# Fitting a minibinder to a TNF alpha-induced protein 8-like target

A methionine juts from a helix at the binding site, offering a flexible, greasy side chain among serine and threonine neighbors. Nearby lie an aromatic patch and a largely polar loop. The target is tumor necrosis factor alpha-induced protein 8-like protein from Neocopepoda, possibly just one domain of it, and the binder is a 64-residue helical miniprotein.

Target sequence: MTADFKALDIGYEVQRSFANKFFSNKNVAKGLIDDTSAALLDELYRLVKIYTQSKKEAEKIVKNIIKISVKIGMLERSDKFSGNEKHALLNIQRNLRTVAMTLISFYQVDHTYDRNFLIRYVSDLQSDLKTLVKPHLTEKSLGRIDQVLDFFSNAQFLDSLYVPHKNQDAAKQMGVLMDLLNKCMEEGVL

Starting binder: NAALVRRFYDLTDQAAANGDMEGLKQLFEDLLSELMAGNVDPDDFVAILKYIRKAVKYVRRQQQ

Predicted starting complex, target first:
């Protein structure tokens, strides 16, 4: 697919739009989505597309991830978070690393997949993200958080990634995604 | 809890030395339970789980 989803380009567009509204500054700031993160998001788009069988739904889910991530990144870069909110963001980042390491490990160590662990931690991330952004972002942004994390905490979706006989195309794409996620962890991007 | 963290590292070393793949999988599951119980912080969890993954890889290589 040659004219497909480009997380890097979408990241810059979201960043420009948010900066223009929030800071009245037209200068292009350093991109918040690096090349490794963009590659991860592009492969995540392909995974969601395989599972949903819908280009439109996959674009929506991953665009919402980018919008949430960029807006939080811009708020942090612009020193808009209080001391308590900075602490909350650090805890969210630690829990994201927990989830990321667990996803990789469930994939690499057979018979260890624990759906309830993932659902619990994704749901906790959902609550924590909403609490963090509620004073700063619109109700629309809260809805984007729900759309993303409801999707990723869905039991049928999670089983499709780790139970091999359910979807061979998703399982193959999961391998590609887990290799990139592991690189992100090793490079300190996450 | 530093003692619990040290216990996980020691048990992982022991399981790896014995080629005990079932023991390594049980340690992984136990570590998940300890995190959910609040007995291991997220940074220690990530470090220990990475160590267990290395031990699993080591045992697989020795058994080929």
């Amino acid at each position: 697919m040659t004219a497909d989803f480009k997380a890097l380009d979408i990241g810059y567009e979201v960043q420009r739009s948010f900066a223009n509204k929030f800071f009245s500054n037209k200068n292009v700031a350093k991109g918040l989505i690096d090349d490794t993160s963009a590659a991860l998001l592009d492969e995540l788009y392909r995974l969601v597309k395989i599972y949903t069988q819908s280009k439109k739904e996959a674009e929506k889910i991953v665009k919402n991830i980018i919008k949430i991530s960029v807006k939080i990144g811009m708020l942090e870069r612009s020193d808009k978070f209080s001391g308590n909110e900075k602490h909350a963001l650090l805890n969210i980042q630690r829990n994201l690393r927990t989830v990321a390491m667990t996803l990789i490990s469930f994939y690499q160590v057979d018979h260890t997949y624990d759906r309830n662990f993932l659902i619990r931690y994704v749901s906790d991330l959902q609550s924590d993200l909403k609490t963090l952004v509620k004073p700063h972002l619109t109700e629309k942004s809260l809805g984007r958080i729900d759309q993303v994390l409801d999707f990723f905490s869905n039991a049928q979706f999670l089983d499709s990634l780790y139970v091999p006989h359910k979807n061979q195309d998703a399982a193959k794409q999961m391998g590609v995604l887990m290799d990139l996620l592991n690189k992100c962890m090793e490079e300190g991007v996450l | 809890n530093a003692a619990l963290v040290r216990r996980f590292y020691d048990l992982t070393d022991q399981a790896a030395a014995n080629g005990d793949m079932e023991g390594l999988k049980q340690l992984f599951e136990d570590l998940l339970s300890e995190l959910m119980a609040g007995n291991v912080d997220p940074d220690d969890f990530v470090a220990i789980l990475k160590y267990i993954r290395k031990a699993v890889k080591y045992v697989r290589r020795q058994q080929q």

Every structure and binding effect here is a computed estimate, presumably reasonable but never measured.

Binder helix 3 runs past that methionine, Met101, while helix 2 faces the aromatic patch (Phe106, Phe117, Tyr121) and the loop from Val109 to Asp114. Below, residues numbered up to 64 are the binder's, and higher numbers are the target's. Each round makes substitutions in the incumbent, the best design so far, and is judged against it.

## Helix 3 and the edge of the loop

Q: In round 1, what's the binding verdict on Leu49 to His?

A: Unfavorable: weaker binding is predicted. Leu49 rests against Met101 and Ser105, whereas the histidine cannot be placed reliably. A polar ring may be a poor partner for methionine, though there are no dependable contacts to confirm it. Leucine stays.

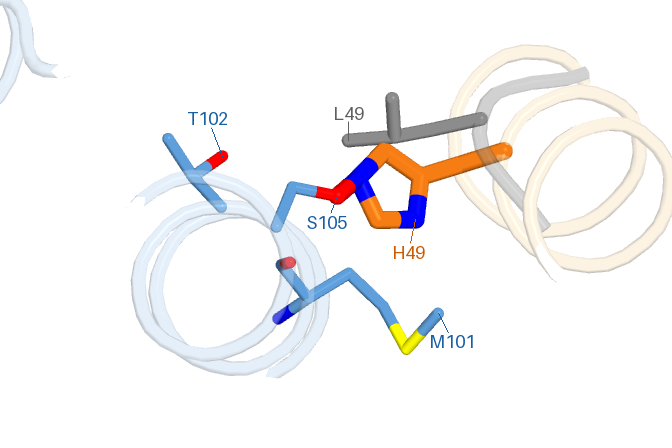
Leu49 to His beside Met101, Thr102 and Ser105, with the old side chain gray, the new one orange and target residues blue. The close-ups each come from a single predicted structure, whose polar contacts are dashed; the text follows the consensus of the predictions, so the two can differ.

Q: Is Arg53 to Leu, in round 2, deleterious to binding?

A: No, it is predicted to be highly advantageous, and it is carried forward. Arginine lies against Met101 and Ser105 and hydrogen-bonds to Gln108; leucine nestles against Ser105 and Gln108 with no such bond. Elsewhere, Phe28 leaves Val109 and Asp43 loses its salt bridge to Arg97. A compact nonpolar side chain apparently suits this spot well enough to outweigh those losses.

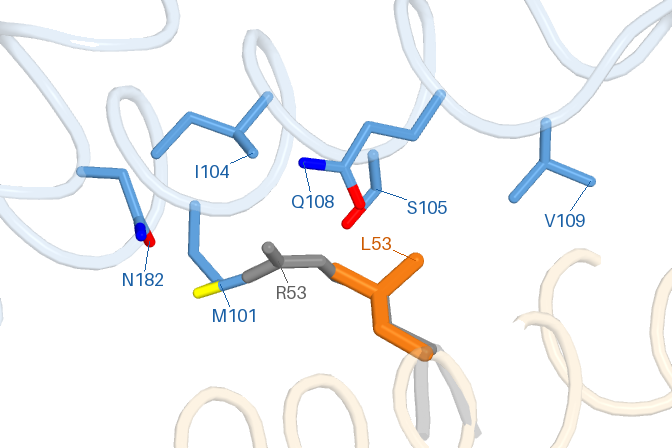
Arg53 to Leu, with target Met101, Ile104, Ser105 and Gln108.

Q: Does round 3, pairing Lys25 to Asn with Leu53 to Asn, weaken binding?

A: Yes, severely in the prediction, so both are dropped. Asn25 keeps lysine's contacts with Val109, Thr112 and the Asp110 backbone. Asn53 hydrogen-bonds to Ser105 and Gln108, and the Phe28 and Asp43 contacts lost in round 2 return. The new bonds may not repay the cost of stripping water from an amide, but this round cannot divide the blame.

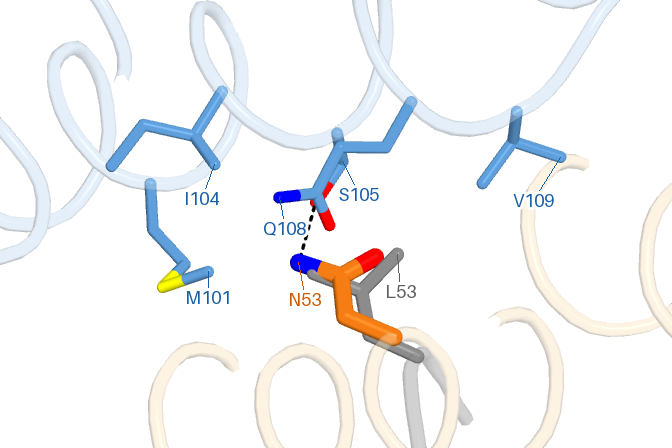
Leu53 to Asn, with target Met101, Ser105 and Gln108.

Q: Would the Glu29 to Lys variant of round 4 outcompete the incumbent for the target?

A: Yes, it is expected to, and it becomes the incumbent. Glutamate only grazes His111, while lysine hydrogen-bonds to that residue's backbone, and Lys25 now leans on Asp110. Lysine can donate a bond to a backbone carbonyl, as glutamate cannot, and its charge probably suits a loop bearing two aspartates.

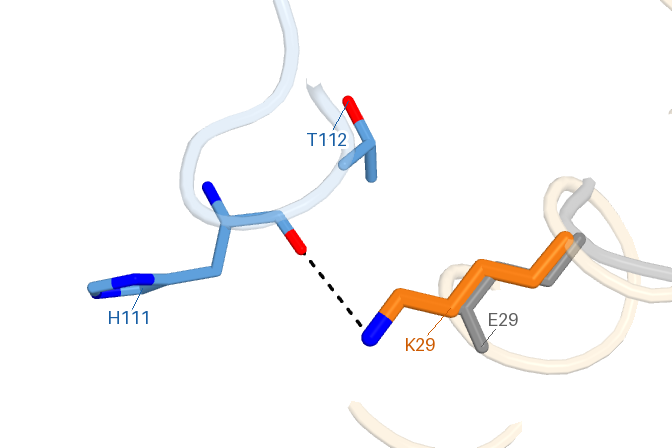
Glu29 to Lys, with target His111 and Thr112.

Q: Would Val56 to Met, in round 5, make a stronger or a weaker candidate?

A: Weaker, the prediction suggests, so valine stays. Either residue touches Val109, but with methionine Lys25 loses its packing against Asp110 and Thr112, and Leu53 loses contact with Met101. The longer side chain may nudge its neighbors out of place without finding a new partner.

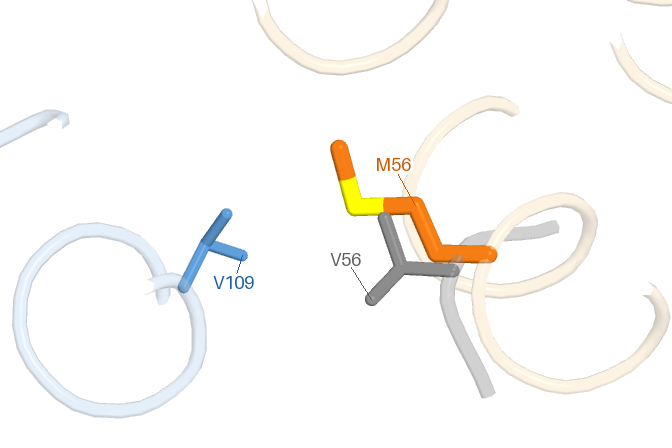
Val56 to Met, with target Val109.

## The aromatic patch and its flanks

Q: What's the binding verdict on round 6, Leu32 to Ile?

A: Indifferent: no real change is predicted, and leucine remains. Both isomers sit against Phe106 and Phe117, which seem insensitive to where the side chain branches.

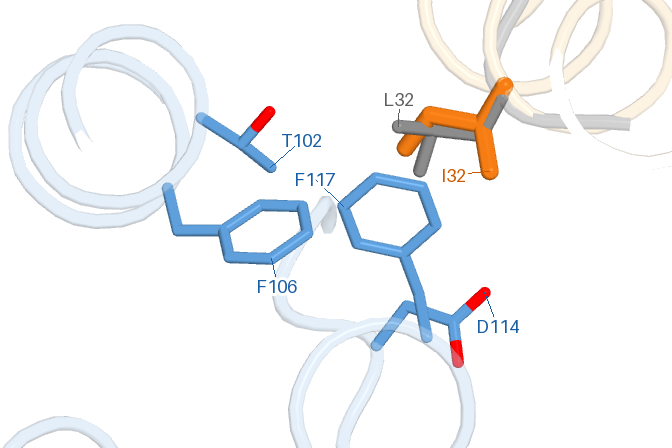
Leu32 to Ile, with target Phe106 and Phe117.

Q: Is Val46 to Arg deleterious in round 7?

A: Yes, it is computed to be, and valine is retained. Valine touches Arg97 and Met101. Arginine keeps both and adds hydrogen bonds to Thr98 and the Arg94 backbone, while Leu53 parts from Met101. Placing a bulky positive group beside two target arginines plausibly costs more than those bonds return.

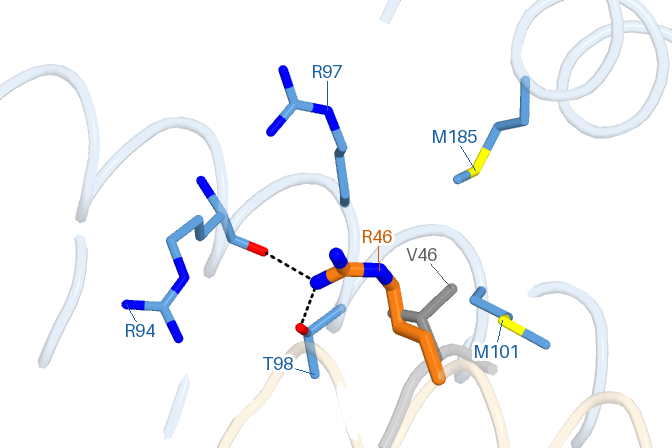
Val46 to Arg, with target Arg94, Arg97, Thr98 and Met101.

Q: Do Met36 to Arg and Lys57 to Glu together weaken binding in round 8?

A: No, predicted binding looks unaffected, and neither is adopted. Methionine lies against Phe117 and Arg120, whereas arginine only skims Asp114, Phe117 and Tyr121. Position 57 goes from brushing Gln108 to having no lasting contact. Lys25 also loses its packing against Asp110, and Lys29 its bond to His111. The contacts do not explain why these losses are tolerated.

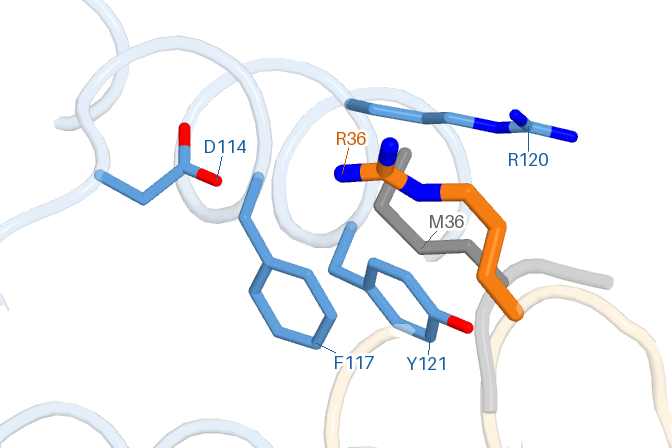
Met36 to Arg, with target Asp114, Phe117, Arg120 and Tyr121.

Q: Would Lys25 to Asn alone, in round 9, outcompete the incumbent?

A: No, it is predicted to lose by a wide margin. Lysine stretches along Val109, Asp110 and Thr112 and forms a salt bridge with Asp110. Asparagine manages only a bond to the Asp110 backbone and contact with Thr112, and Val56 slips off Val109. Lysine stays, its reach and charge both likely useful. This substitution might also account for much of the loss in round 3, although the incumbent has since changed.

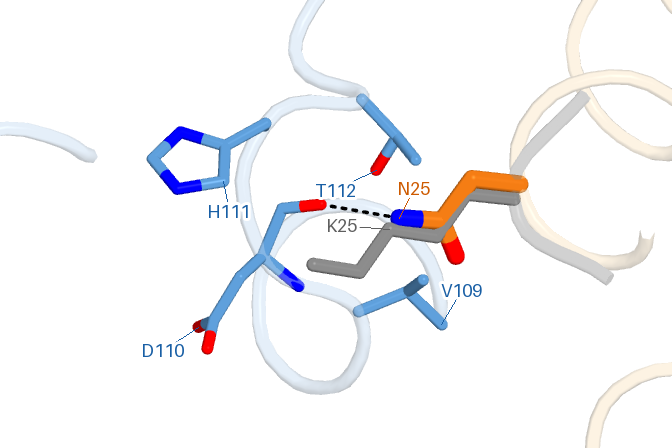
Lys25 to Asn, with target Val109, Asp110 and Thr112.

Q: In round 10, would Leu32 to Arg give a stronger or a weaker candidate?

A: Neither; it is modelled as equivalent and is not kept. Arginine still lies against Phe106 and Phe117 and adds a salt bridge to Asp114. Meanwhile Phe28 trades Ser105 and Phe106 for Val109, and Lys25 eases away from Asp110. These shifts may cancel whatever the bridge offers.

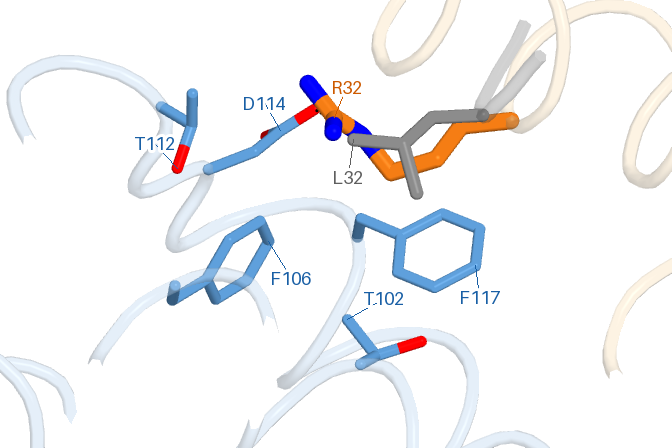
Leu32 to Arg, with target Phe106, Asp114 and Phe117.

## Along the Met101 helix

Q: What's the verdict on round 11, Leu32 to Ile with Lys50 to Phe?

A: Unfavorable: computed binding weakens, and the incumbent stands. Position 32 still meets Phe106 and Phe117, and position 50 still meets Met101, so the contacts offer no explanation. Because Ile32 alone is neutral in round 6, suspicion falls on the phenylalanine.

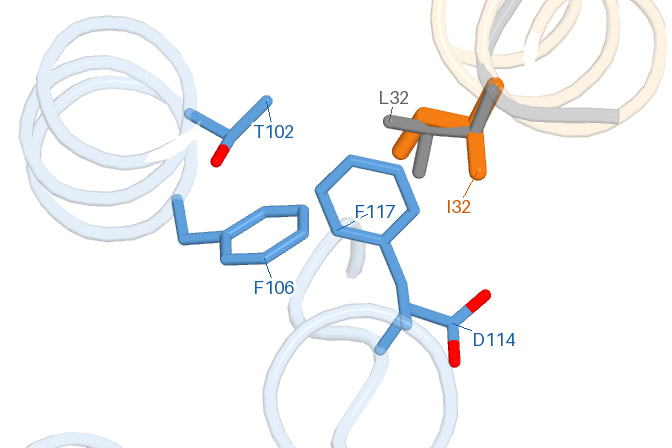
Leu32 to Ile, with target Thr102, Phe106, Asp114 and Phe117.

Q: Is Pro42 to Ala, in round 12, deleterious to binding?

A: No, it is predicted to be neutral, and proline stays. Alanine touches Arg94 just as proline does, though Lys25 loses its packing against Asp110. The proline ring itself appears dispensable.

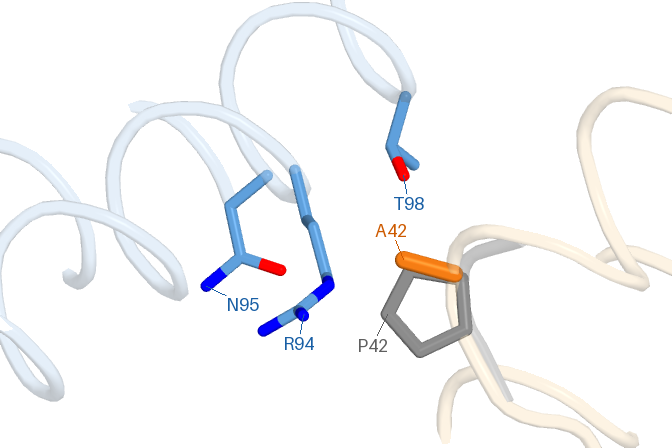
Pro42 to Ala, with target Arg94, Asn95 and Thr98.

Q: Does Leu49 to Tyr weaken binding in round 13?

A: Yes, the predicted loss is large, so leucine is retained. Tyrosine keeps Met101 and Ser105 and reaches Thr102, as Phe45 now does too. However, Val46 and Leu53 both lose Met101, and Phe28 shifts from Phe106 to Val109. Together with the histidine result, this suggests a snug site that fits leucine better than a rigid ring with a polar group.

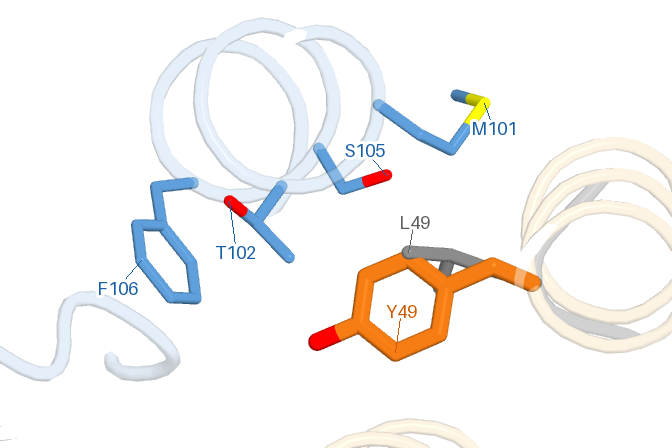
Leu49 to Tyr, with target Met101, Thr102, Ser105 and Phe106.

Q: Would round 14's variant, Lys29 to Tyr with Pro42 to Gln, outcompete the incumbent?

A: No, it is expected to lose heavily, and both substitutions are discarded. Tyr29 preserves the bond to the His111 backbone and adds contact with Thr112. Gln42 keeps Arg94 and adds hydrogen bonds to Asn95 and Thr98. Lys25, however, loses its packing against Asp110 and Thr112. A disturbed hold on the loop could contribute, but neither substitution is tested alone.

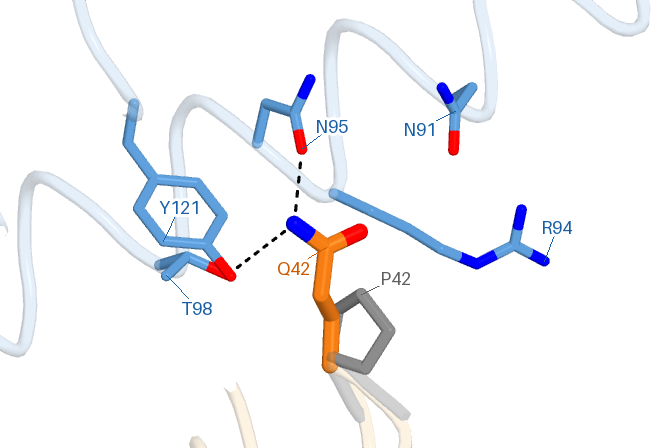
Pro42 to Gln, with target Arg94, Asn95 and Thr98.

## The contact face of helix 2

Q: Would Met36 to Ile, in round 15, make a stronger or a weaker candidate?

A: Neither; the predictions look equivalent, and the incumbent holds. Isoleucine keeps Phe117 but gives up Arg120, and Lys25 no longer rests against Asp110. Methionine's contact with Arg120 seems to matter little.

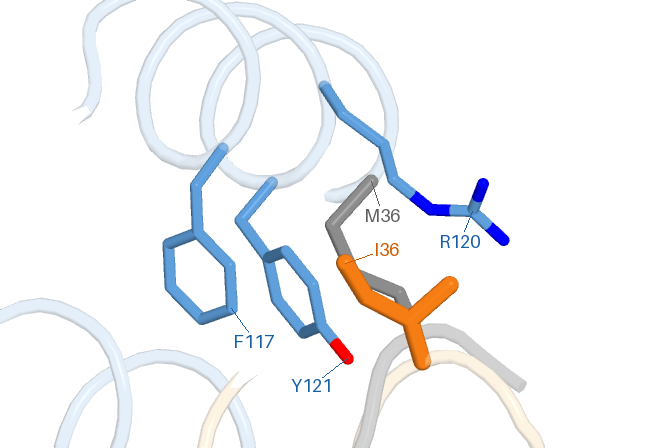
Met36 to Ile, with target Phe117, Arg120 and Tyr121.

Q: What's the binding verdict on round 16, Phe28 to Ile with Met36 to Glu?

A: Favorable: stronger binding is predicted, and both are carried forward. Position 28 keeps Thr112 and exchanges Ser105 and Phe106 for Val109. Glu36 keeps Phe117, adds Tyr121 and turns simple contact with Arg120 into a salt bridge. Lys29 gains Thr112, and Leu35 and Pro42 gain Thr98, while Lys25 loses packing against Asp110, and Leu53 against Met101. Charge pairing and a resettled helix are both plausible causes, so neither substitution can claim the credit alone.

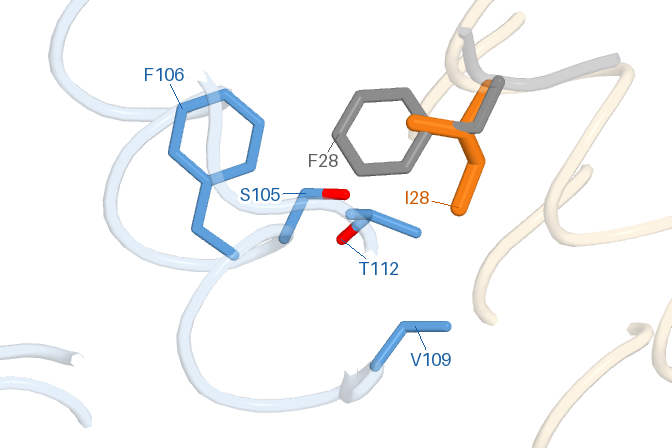
Phe28 to Ile, with target Ser105, Phe106, Val109 and Thr112.

## The whole interface

The best design of the series combines Phe28 to Ile, Glu29 to Lys, Met36 to Glu and Arg53 to Leu. It is predicted to bind far better than the start, with a confidently modelled interface.

Final binder: NAALVRRFYDLTDQAAANGDMEGLKQLIKDLLSELEAGNVDPDDFVAILKYILKAVKYVRRQQQ

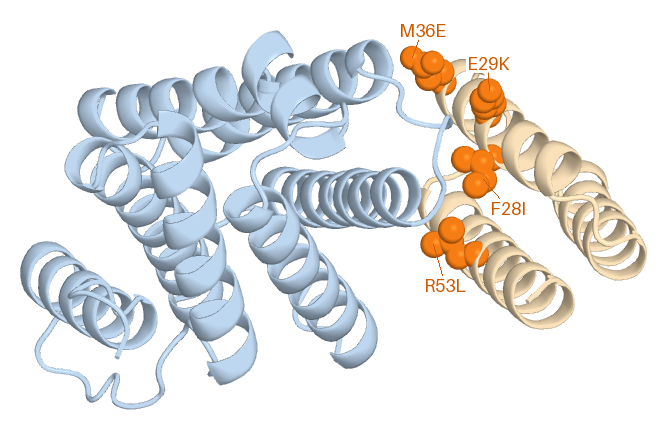
The final complex, with the target pale blue, the binder pale orange and side chains that differ from the start as orange spheres.

At the target loop, the predictions favor long, positive side chains: Lys25 pairing with Asp110, and Lys29 bonding to the His111 backbone. From Met101 to Val109, they favor modest aliphatic residues, namely Val46, Leu49, Leu53 and Val56. Leu32 and Leu35 cover the aromatic patch, with position 32 also tolerating isoleucine or arginine. Position 36 is similarly permissive, and glutamate there, facing Arg120, is favored in combination with Ile28.

The predictions argue against shortening Lys25 to asparagine, placing rings at 49 or probably 50, lengthening Val56 to methionine, and putting arginine at 46. Extra hydrogen bonds are no guarantee of better predicted binding; this target appears to prefer well-sized nonpolar side chains along its helix and complementary charges around the rim.